Scientist: A lone tyrosine sits among leucines, isoleucines and charged residues at this site on an Hpt domain-containing protein from Azotobacter beijerinckii. We start with a three-helix minibinder of 74 residues.

Target: MDKDELNEILKIIRTKYIERLEEDQSSLEHLCSMLGDEPLHNEMIDDIRNIAHRLAGISGSLGFDGIQQAASILDKSTDTRSEGAIKSMNAILEHSKALVLEIKAARGSPDNQKISGLESSK

Starting binder: MSEEEFEKLERILKRAIERYEKKGRPEKARREVLEFRRAFKQFLDVKELPPDEFDRLLDKLVRMLREFREELEQ

Computed backbone of the complex, before any changes:
Amino acid sequence: MDKDELNEILKIIRTKYIERLEEDQSSLEHLCSMLGDEPLHNEMIDDIRNIAHRLAGISGSLGFDGIQQAASILDKSTDTRSEGAIKSMNAILEHSKALVLEIKAARGSPDNQKISGLESSK
Amino acid sequence: MSEEEFEKLERILKRAIERYEKKGRPEKARREVLEFRRAFKQFLDVKELPPDEFDRLLDKLVRMLREFREELEQ
């Protein structure tokens, strides 16, 4: 495949990934609304962390650096193996909202992302 | 998957096969392109896949695209 052909395939992949991100955004927003209504539940924190961990692992490879960075911060905030619960809750809400904003921004400009080793020529 | 996106993919893959055949590697090129086409078709139907399976297919596709790009840089 030539460089232009690879970039065309990559745009299709990014479009499909963006469609998947809408589901993750909706799940994060739902989980955040539930945290406001209840005391901290480890199961809900684990659900948030699973989303953040998946996005941190793959979104940077696709050139969604804003998502990768926000997801990495949220992943660390939800890692309860070494941190206190109450302080982490406020941070979890703040970082979840930041990740949602990055997802919304990526949906608005999917072609502006850079992928290491697969970058579009500029 | 829209029919337009599928036709675009098939055109790209056909051109890639033709270039590999000129280099005397028709069997490898055909095998690699068919593998990519199979994985990409699964990815395009993704709305029905669990999140873990979606990520696995996506990682596989990205790795294969990097391999194709590395072949160009030879």
């Amino acid at each position: 495949m030539d460089k232009d052909e690879l970039n065309e395939i990559l745009k299709i992949i990014r479009t499909k990934y963006i469609e998947r991100l809408e589901e993750d955004q909706s799940s994060l927003e739902h989980l955040c609304s539930m945290l406001g209504d209840e005391p901290l539940h480890n199961e809900m924190i684990d659900d948030i962390r699973n989303i953040a961990h998946r996005l941190a692992g793959i979104s940077g490879s696709l050139g969604f650096d804003g998502i990768q960075q926000a997801a990495s911060i949220l992943d660390k905030s939800t890692d309860t193996r070494s941190e206190g619960a109450i302080k982490s809750m406020n941070a979890i809400l703040e970082h979840s909202k930041a990740l949602v904003l990055e997802i919304k921004a990526a949906r608005g400009s999917p072609d502006n992302q850079k992928i290491s080793g697969l970058e579009s020529s500029k | 998957m829209s029919e337009e996106e599928f036709e675009k993919l098939e055109r790209i893959l056909k051109r890639a096969i033709e270039r590999y055949e000129k280099k005397g590697r028709p069997e490898k090129a055909r095998r690699e392109v068919l593998e990519f086409r199979r994985a990409f078709k699964q990815f395009l139907d993704v709305k029905e896949l669990p999140p873990d399976e979606f990520d696995r297919l996506l990682d596989k596709l990205v790795r294969m695209l990097r391999e194709f790009r590395e072949e160009l840089e030879q």

How should I read the comparisons?

Colleague: Structures and outcomes alike are computed, with no experiment behind them. Every mutant is built on the incumbent, the best binder design so far, and compared with it.

Scientist: What happens with lysine 8 to asparagine, isoleucine 12 to serine, phenylalanine 68 to leucine and arginine 69 to leucine?

Colleague: That mutant is a poorer predicted binder, with no reliable placement on the target. In the starting binder, Lys8 and Ile12 on the first helix cover target Glu8, Glu5 and Ile9, while Phe68 and Arg69 on the third reach target Met1, Leu6 and Leu118. Shrinking all four probably removes too much packing.

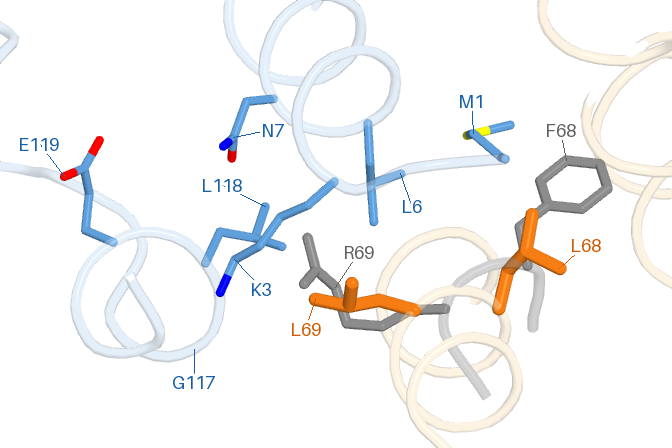
Binder arginine 69 to leucine and phenylalanine 68 to leucine near target Met1, Leu6 and Leu118, with old side chains gray, new ones orange and target residues blue. In every panel, a dashed line is a polar contact in that particular model; the text counts only contacts that most of the models share.

Scientist: And lysine 8 to leucine with leucine 58 to alanine?

Colleague: The pair is predicted to stabilize the complex, giving a new incumbent. Lys8 met only target Glu8, whereas Leu8 also lies against target Glu5 and Ile9, plausibly because leucine suits both isoleucine and the carbon stems of glutamates. On the third helix, Ala58 gives up packing against target Tyr17 and Leu62 and only grazes target Ile58. Binder Arg11 replaces Arg19 as the salt-bridge partner of target Glu5. Neither mutation can take sole credit.

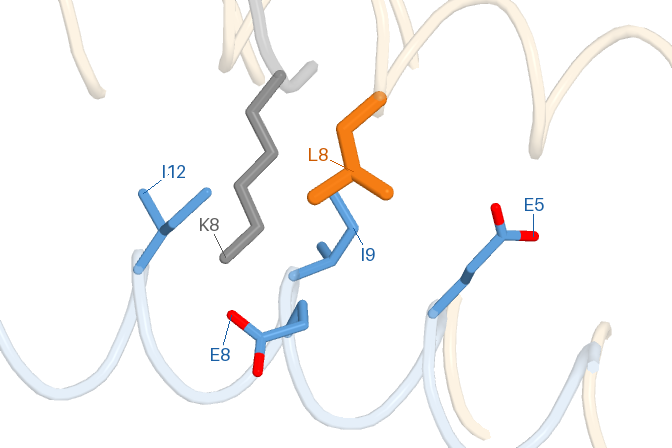
Binder lysine 8 to leucine beside target Glu5, Glu8, Ile9 and Ile12.

Scientist: How about isoleucine 12 to asparagine and leucine 44 to phenylalanine?

Colleague: They make a poorer predicted binder. Phe44 on the second helix extends its reach from target Ile12 to Ile13 and Lys16. But where binder Ile12 rested on target Glu5, Leu6 and Ile9, polar Asn12 just brushes that glutamate, and binder Leu8 loses contacts too. The losses seem to outweigh the ring's gains.

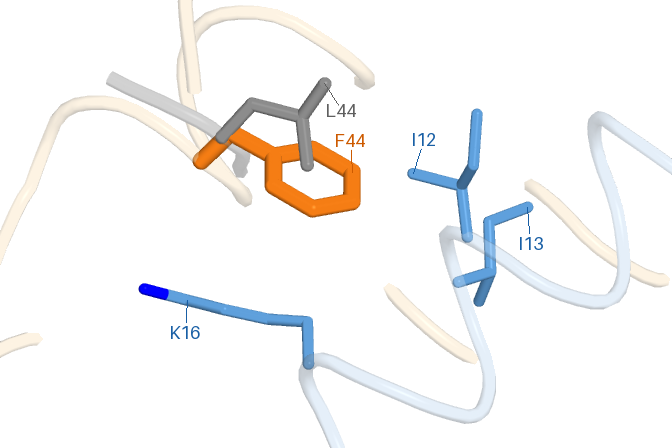
Binder leucine 44 to phenylalanine near target Ile12, Ile13 and Lys16.

Scientist: What about phenylalanine 43 to valine with aspartate 55 to alanine?

Colleague: Predicted binding is about the same, so the incumbent stays. Val43 on the second helix keeps target Lys16 but loses target Ile13. Ala55 on the third lies against target Arg54 and Ile58, as the aspartate did. Neither the ring nor the charge looks essential here, though opposing effects could cancel.

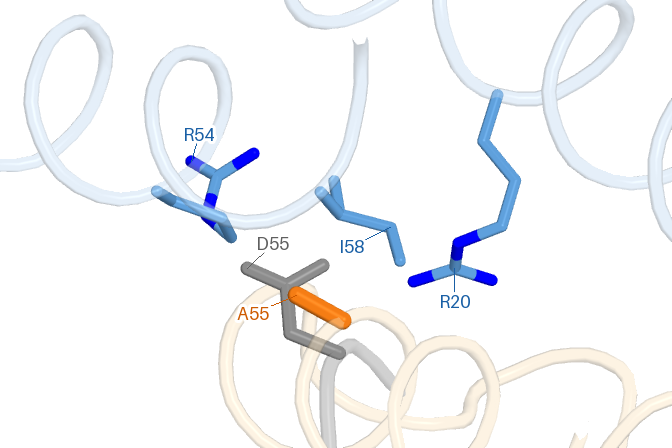
Binder aspartate 55 to alanine near target Arg20, Arg54 and Ile58.

Scientist: Suppose we change leucine 9 to phenylalanine and aspartate 55 to glutamine.

Colleague: That is predicted to destabilize the complex. Phe9 on the first helix meets target Ile9 more fully than leucine did, and Gln55 adds a hydrogen bond to the backbone of target Arg54. However, binder Arg11 loses its salt bridge to target Glu5, which may cost more than those contacts supply.

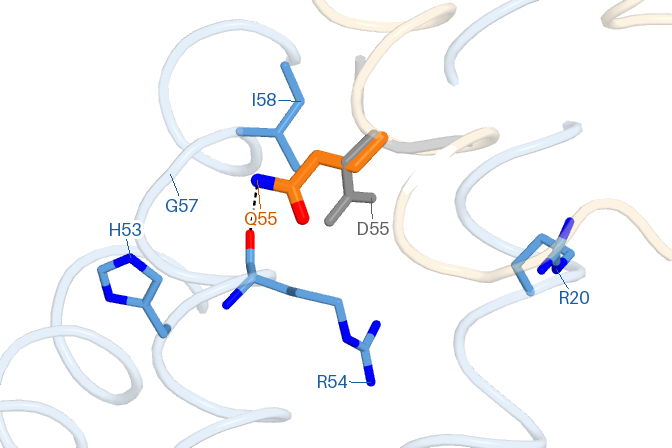
Binder aspartate 55 to glutamine near target Arg20, Arg54 and Ile58.

Scientist: And glutamate 5 to glycine with phenylalanine 68 to serine?

Colleague: The result is a much poorer predicted binder. Binder Glu5 rested on target Ile12, a contact glycine cannot keep, and binder Leu8, Arg11 and Leu44 also lose contacts. Ser68 skims target Met1 and Leu6, though the incumbent's Phe68 has no lasting target contact. Glycine may loosen the first helix, and the ring may support the binder's own fold.

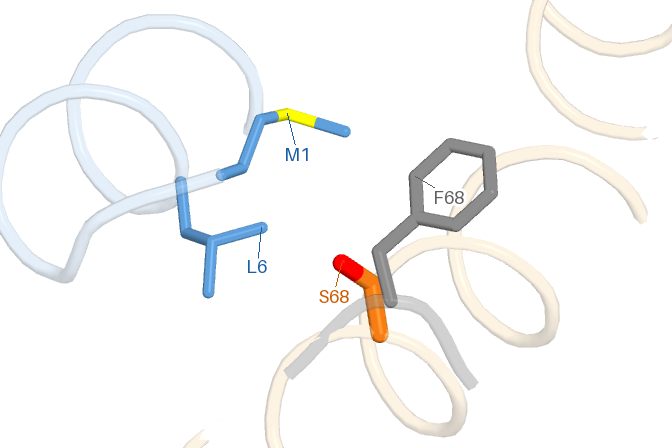
Binder phenylalanine 68 to serine near target Met1 and Leu6.

Scientist: What do phenylalanine 40 to tyrosine and aspartate 52 to asparagine do?

Colleague: Together they are predicted to destabilize the complex. Phe40 on the second helix spans target Ile9, Ile12 and Ile13, while Tyr40 retains only the last. A hydroxyl probably sits badly on such a nonpolar patch. Binder position 52, on the third helix, only grazes target Arg54 either way.

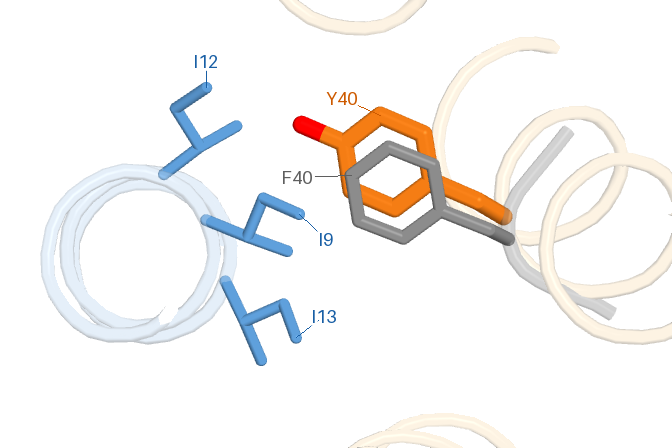
Binder phenylalanine 40 to tyrosine beside target Ile9, Ile12 and Ile13.

Scientist: How do phenylalanine 43 to tryptophan and proline 51 to aspartate fare?

Colleague: This is a far poorer predicted binder, and its position on the target is uncertain. Binder Phe43 lay against target Ile13 and Lys16, and binder Pro51 against target Arg54. Tryptophan may be too bulky where valine was tolerated, or losing proline may disturb the start of the third helix.

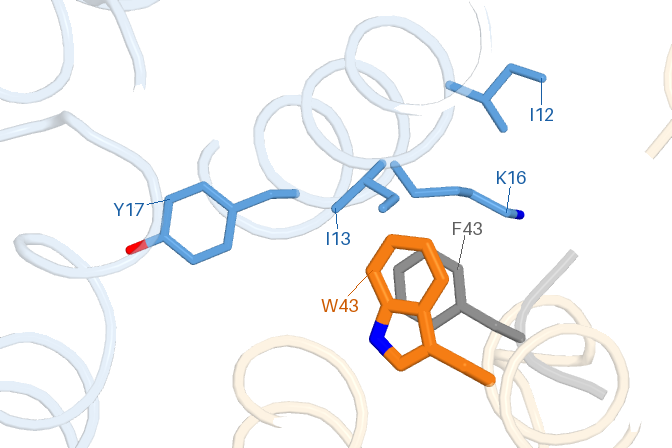
Binder phenylalanine 43 to tryptophan near target Ile13, Lys16 and Tyr17.

Scientist: What about leucine 65 to lysine and phenylalanine 68 to glutamine?

Colleague: They are predicted to destabilize the complex severely, leaving no dependable arrangement. Leu65 on the third helix sits on target Ile9 and Leu10, where burying a charge would likely be costly. Gln68 also removes a hydrophobic ring nearby.

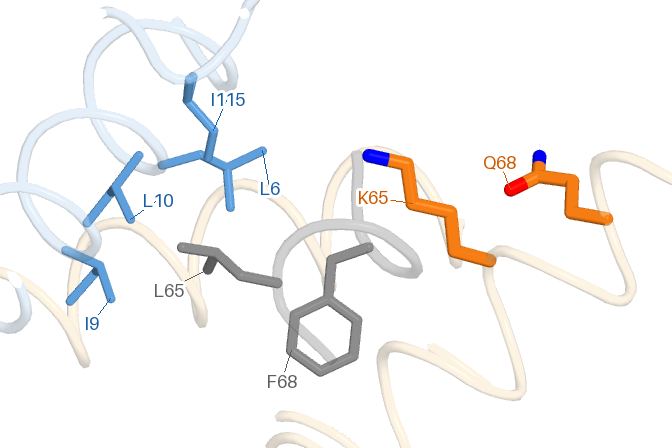
Binder leucine 65 to lysine and phenylalanine 68 to glutamine, overlaid on the incumbent's pose near target Leu6, Ile9 and Leu10.

Scientist: Take isoleucine 12 to lysine, phenylalanine 40 to isoleucine, phenylalanine 54 to aspartate and arginine 69 to phenylalanine.

Colleague: That gives a much poorer predicted binder with no trustworthy docking. Binder Ile12 and Phe40 shared target Ile9, binder Arg69 touched target Leu6, and Phe54 on the third helix covered target Lys16, Tyr17 and Arg20. Replacing two hydrophobic contact residues with charges is a plausible cause, though all four mutations may contribute.

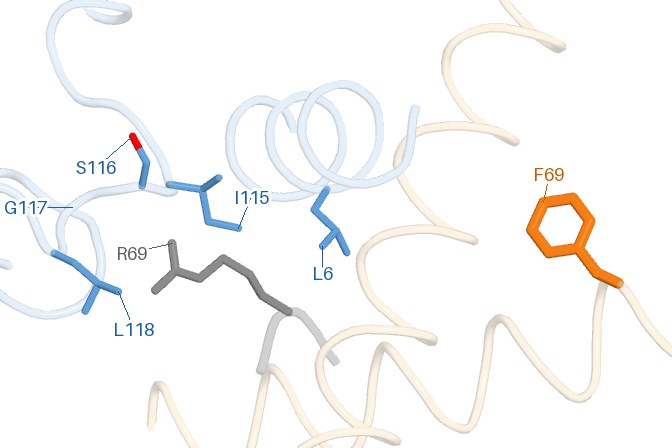
Binder arginine 69 to phenylalanine, overlaid on the incumbent's pose near target Leu6, Gly117 and Leu118.

Scientist: And valine 46 to isoleucine with aspartate 55 to glutamate?

Colleague: The pair is predicted to destabilize the complex greatly. Yet Ile46, in a binder loop, brushes target Lys16 as valine did, and Glu55 keeps target Arg54 and Ile58. The contacts don't explain it. With glutamine also appearing in a poorer mutant, binder position 55 may prefer short side chains.

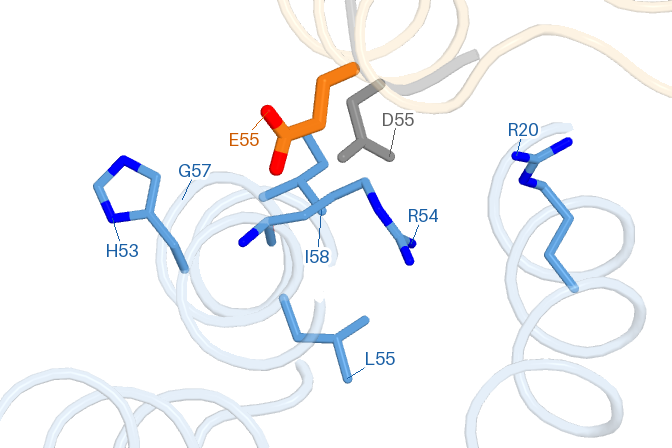
Binder aspartate 55 to glutamate near target Arg20, Arg54 and Ile58.

Scientist: What comes of arginine 15 to lysine with phenylalanine 43 to valine?

Colleague: A better predicted binder, which becomes the incumbent. Lys15 on the first helix preserves the arginine's salt bridges to target Asp2 and Glu5, while its packing shifts from target Met1 to Asp2. Val43 loses target Ile13 and hardly meets target Lys16, but binder Val46 gains target Glu19 and Arg20, and binder Pro51 trades target Arg54 for Glu23. The smaller residue may let the loop settle closer, although Val43 brought no gain when paired with Ala55.

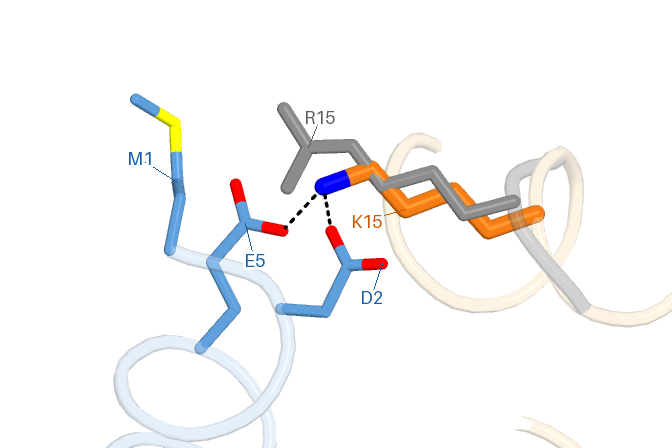
Binder arginine 15 to lysine near target Met1, Asp2 and Glu5.

Scientist: How about leucine 8 to lysine, isoleucine 12 to leucine, phenylalanine 40 to serine and valine 62 to asparagine?

Colleague: That mutant is a far poorer predicted binder, without a credible bound structure. Binder Ile12 met target Glu5 and Leu6, and binder Val62 lightly touched target Leu10, Ser61 and Leu62. The likelier damage comes from losing binder Leu8 and Phe40, both of which covered target Ile9.

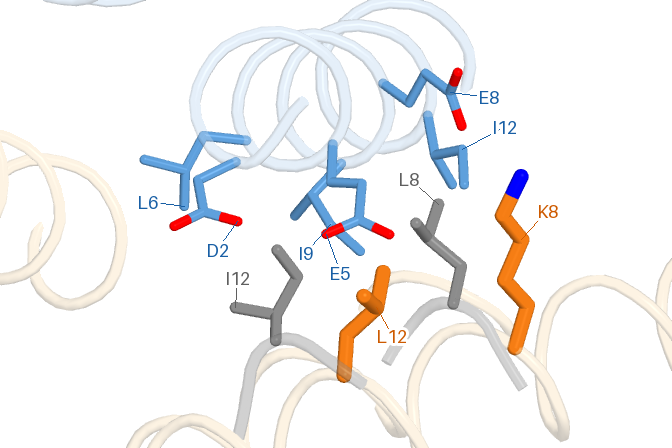
Binder isoleucine 12 to leucine and leucine 8 to lysine, overlaid on the incumbent's pose near target Glu5, Leu6, Glu8 and Ile9.

Scientist: And leucine 8 to glutamate, lysine 15 to histidine, lysine 47 to valine and leucine 65 to glutamine?

Colleague: These are predicted to destabilize the complex sharply, and the placement is unreliable. Binder Glu8 would face target Glu5 and Glu8, inviting repulsion, while mostly neutral His15 is a poor substitute in salt bridges. Gln65 puts a polar group where leucine met target Ile9, Leu10 and Leu118. Lys47, in the binder's loop, had no persistent target contact.

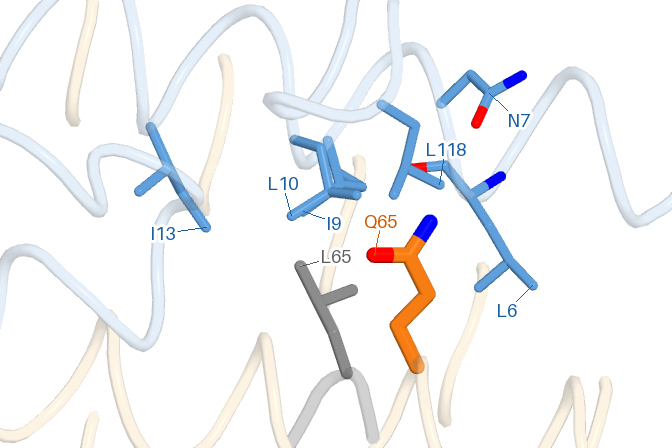
Binder leucine 65 to glutamine near target Ile9, Leu10 and Leu118.

Scientist: What about isoleucine 12 to valine, lysine 28 to glutamate, proline 50 to serine and aspartate 59 to alanine?

Colleague: The mutant is a better predicted binder and takes over as incumbent. Val12 stays hydrophobic, keeps target Glu5 and exchanges target Leu6 for Met1 and Ile9. Ala59 retains only a trace of the aspartate's contact with target Ile58, and binder positions 28 and 50 have no stable target contact before or after. Binder Lys15 trades target Asp2 for Met1, while binder Arg66 gains target Leu118 and a hydrogen bond to the backbone of target Gly117. The gain may be shared among the mutations.

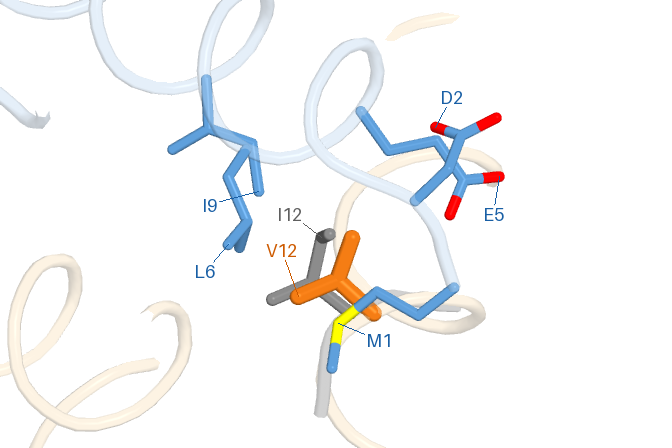
Binder isoleucine 12 to valine near target Met1, Glu5, Leu6 and Ile9.

Scientist: And proline 51 to leucine with glutamate 73 to glutamine?

Colleague: They are predicted to destabilize the complex, so the incumbent stands. Leu51 keeps the proline's contacts with target Arg20, Glu23 and Arg54. But neutral Gln73, at the end of the third helix, loses the salt bridge to target Lys3, and binder Val46 slips off target Glu19. The missing charge pair is a reasonable suspect.

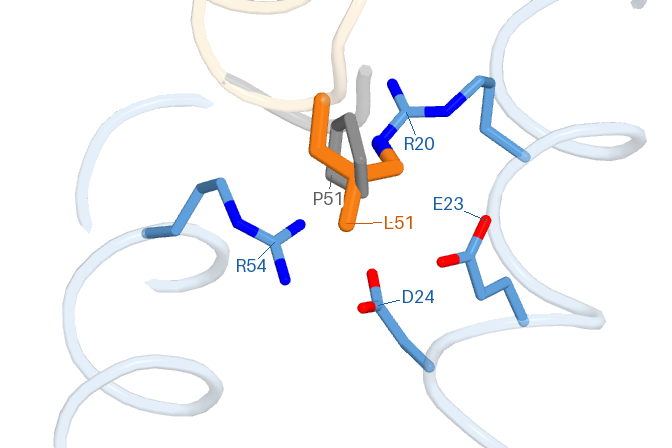
Binder proline 51 to leucine near target Arg20, Glu23 and Arg54.

Scientist: Which design comes out best overall?

Colleague: The incumbent carrying Leu8, Val12, Lys15, Glu28, Val43, Ser50, Ala58 and Ala59. It is a far better predicted binder than the start, with a confidently modelled interface.

Final binder: MSEEEFELLERVLKKAIERYEKKGRPEEARREVLEFRRAFKQVLDVKELSPDEFDRLAAKLVRMLREFREELEQ

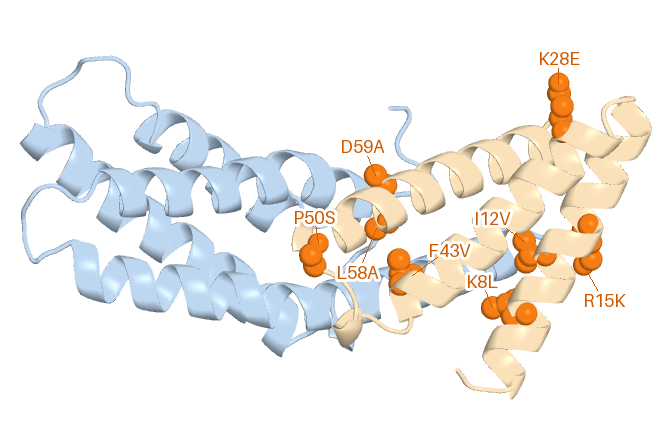
The whole final complex, with the target pale blue, the binder pale orange and side chains that differ from the start as orange spheres.

Scientist: So what does this target want from a binder?

Colleague: The predictions favor hydrophobic cover for target Ile9 and its neighbors Leu10, Ile12 and Ile13, supplied by binder Leu8, Val12, Phe36, Phe40 and Leu65. Binder Phe68 meets target Leu6, Phe54 lies against target Tyr17 and its flanking basic residues, and Val46 and Pro51 extend the contact around target Arg20.

At the rim they favor complementary charges: binder Arg11 and Lys15 for target Glu5, Asp52 for target Arg54, Asp55 for target Arg20, and Glu73 for target Lys3. Binder Arg66 and Arg69 hydrogen-bond to the target backbone at Gly117 and Leu118. Small side chains suffice at binder positions 43, 58 and 59.

They disfavor polar or charged replacements at binder positions 8, 12, 40, 54, 65 and 68, glycine at 5, tryptophan at 43 and longer side chains at 55. Every mutation came with others, so these preferences are inferences, firmest where several mutants agree.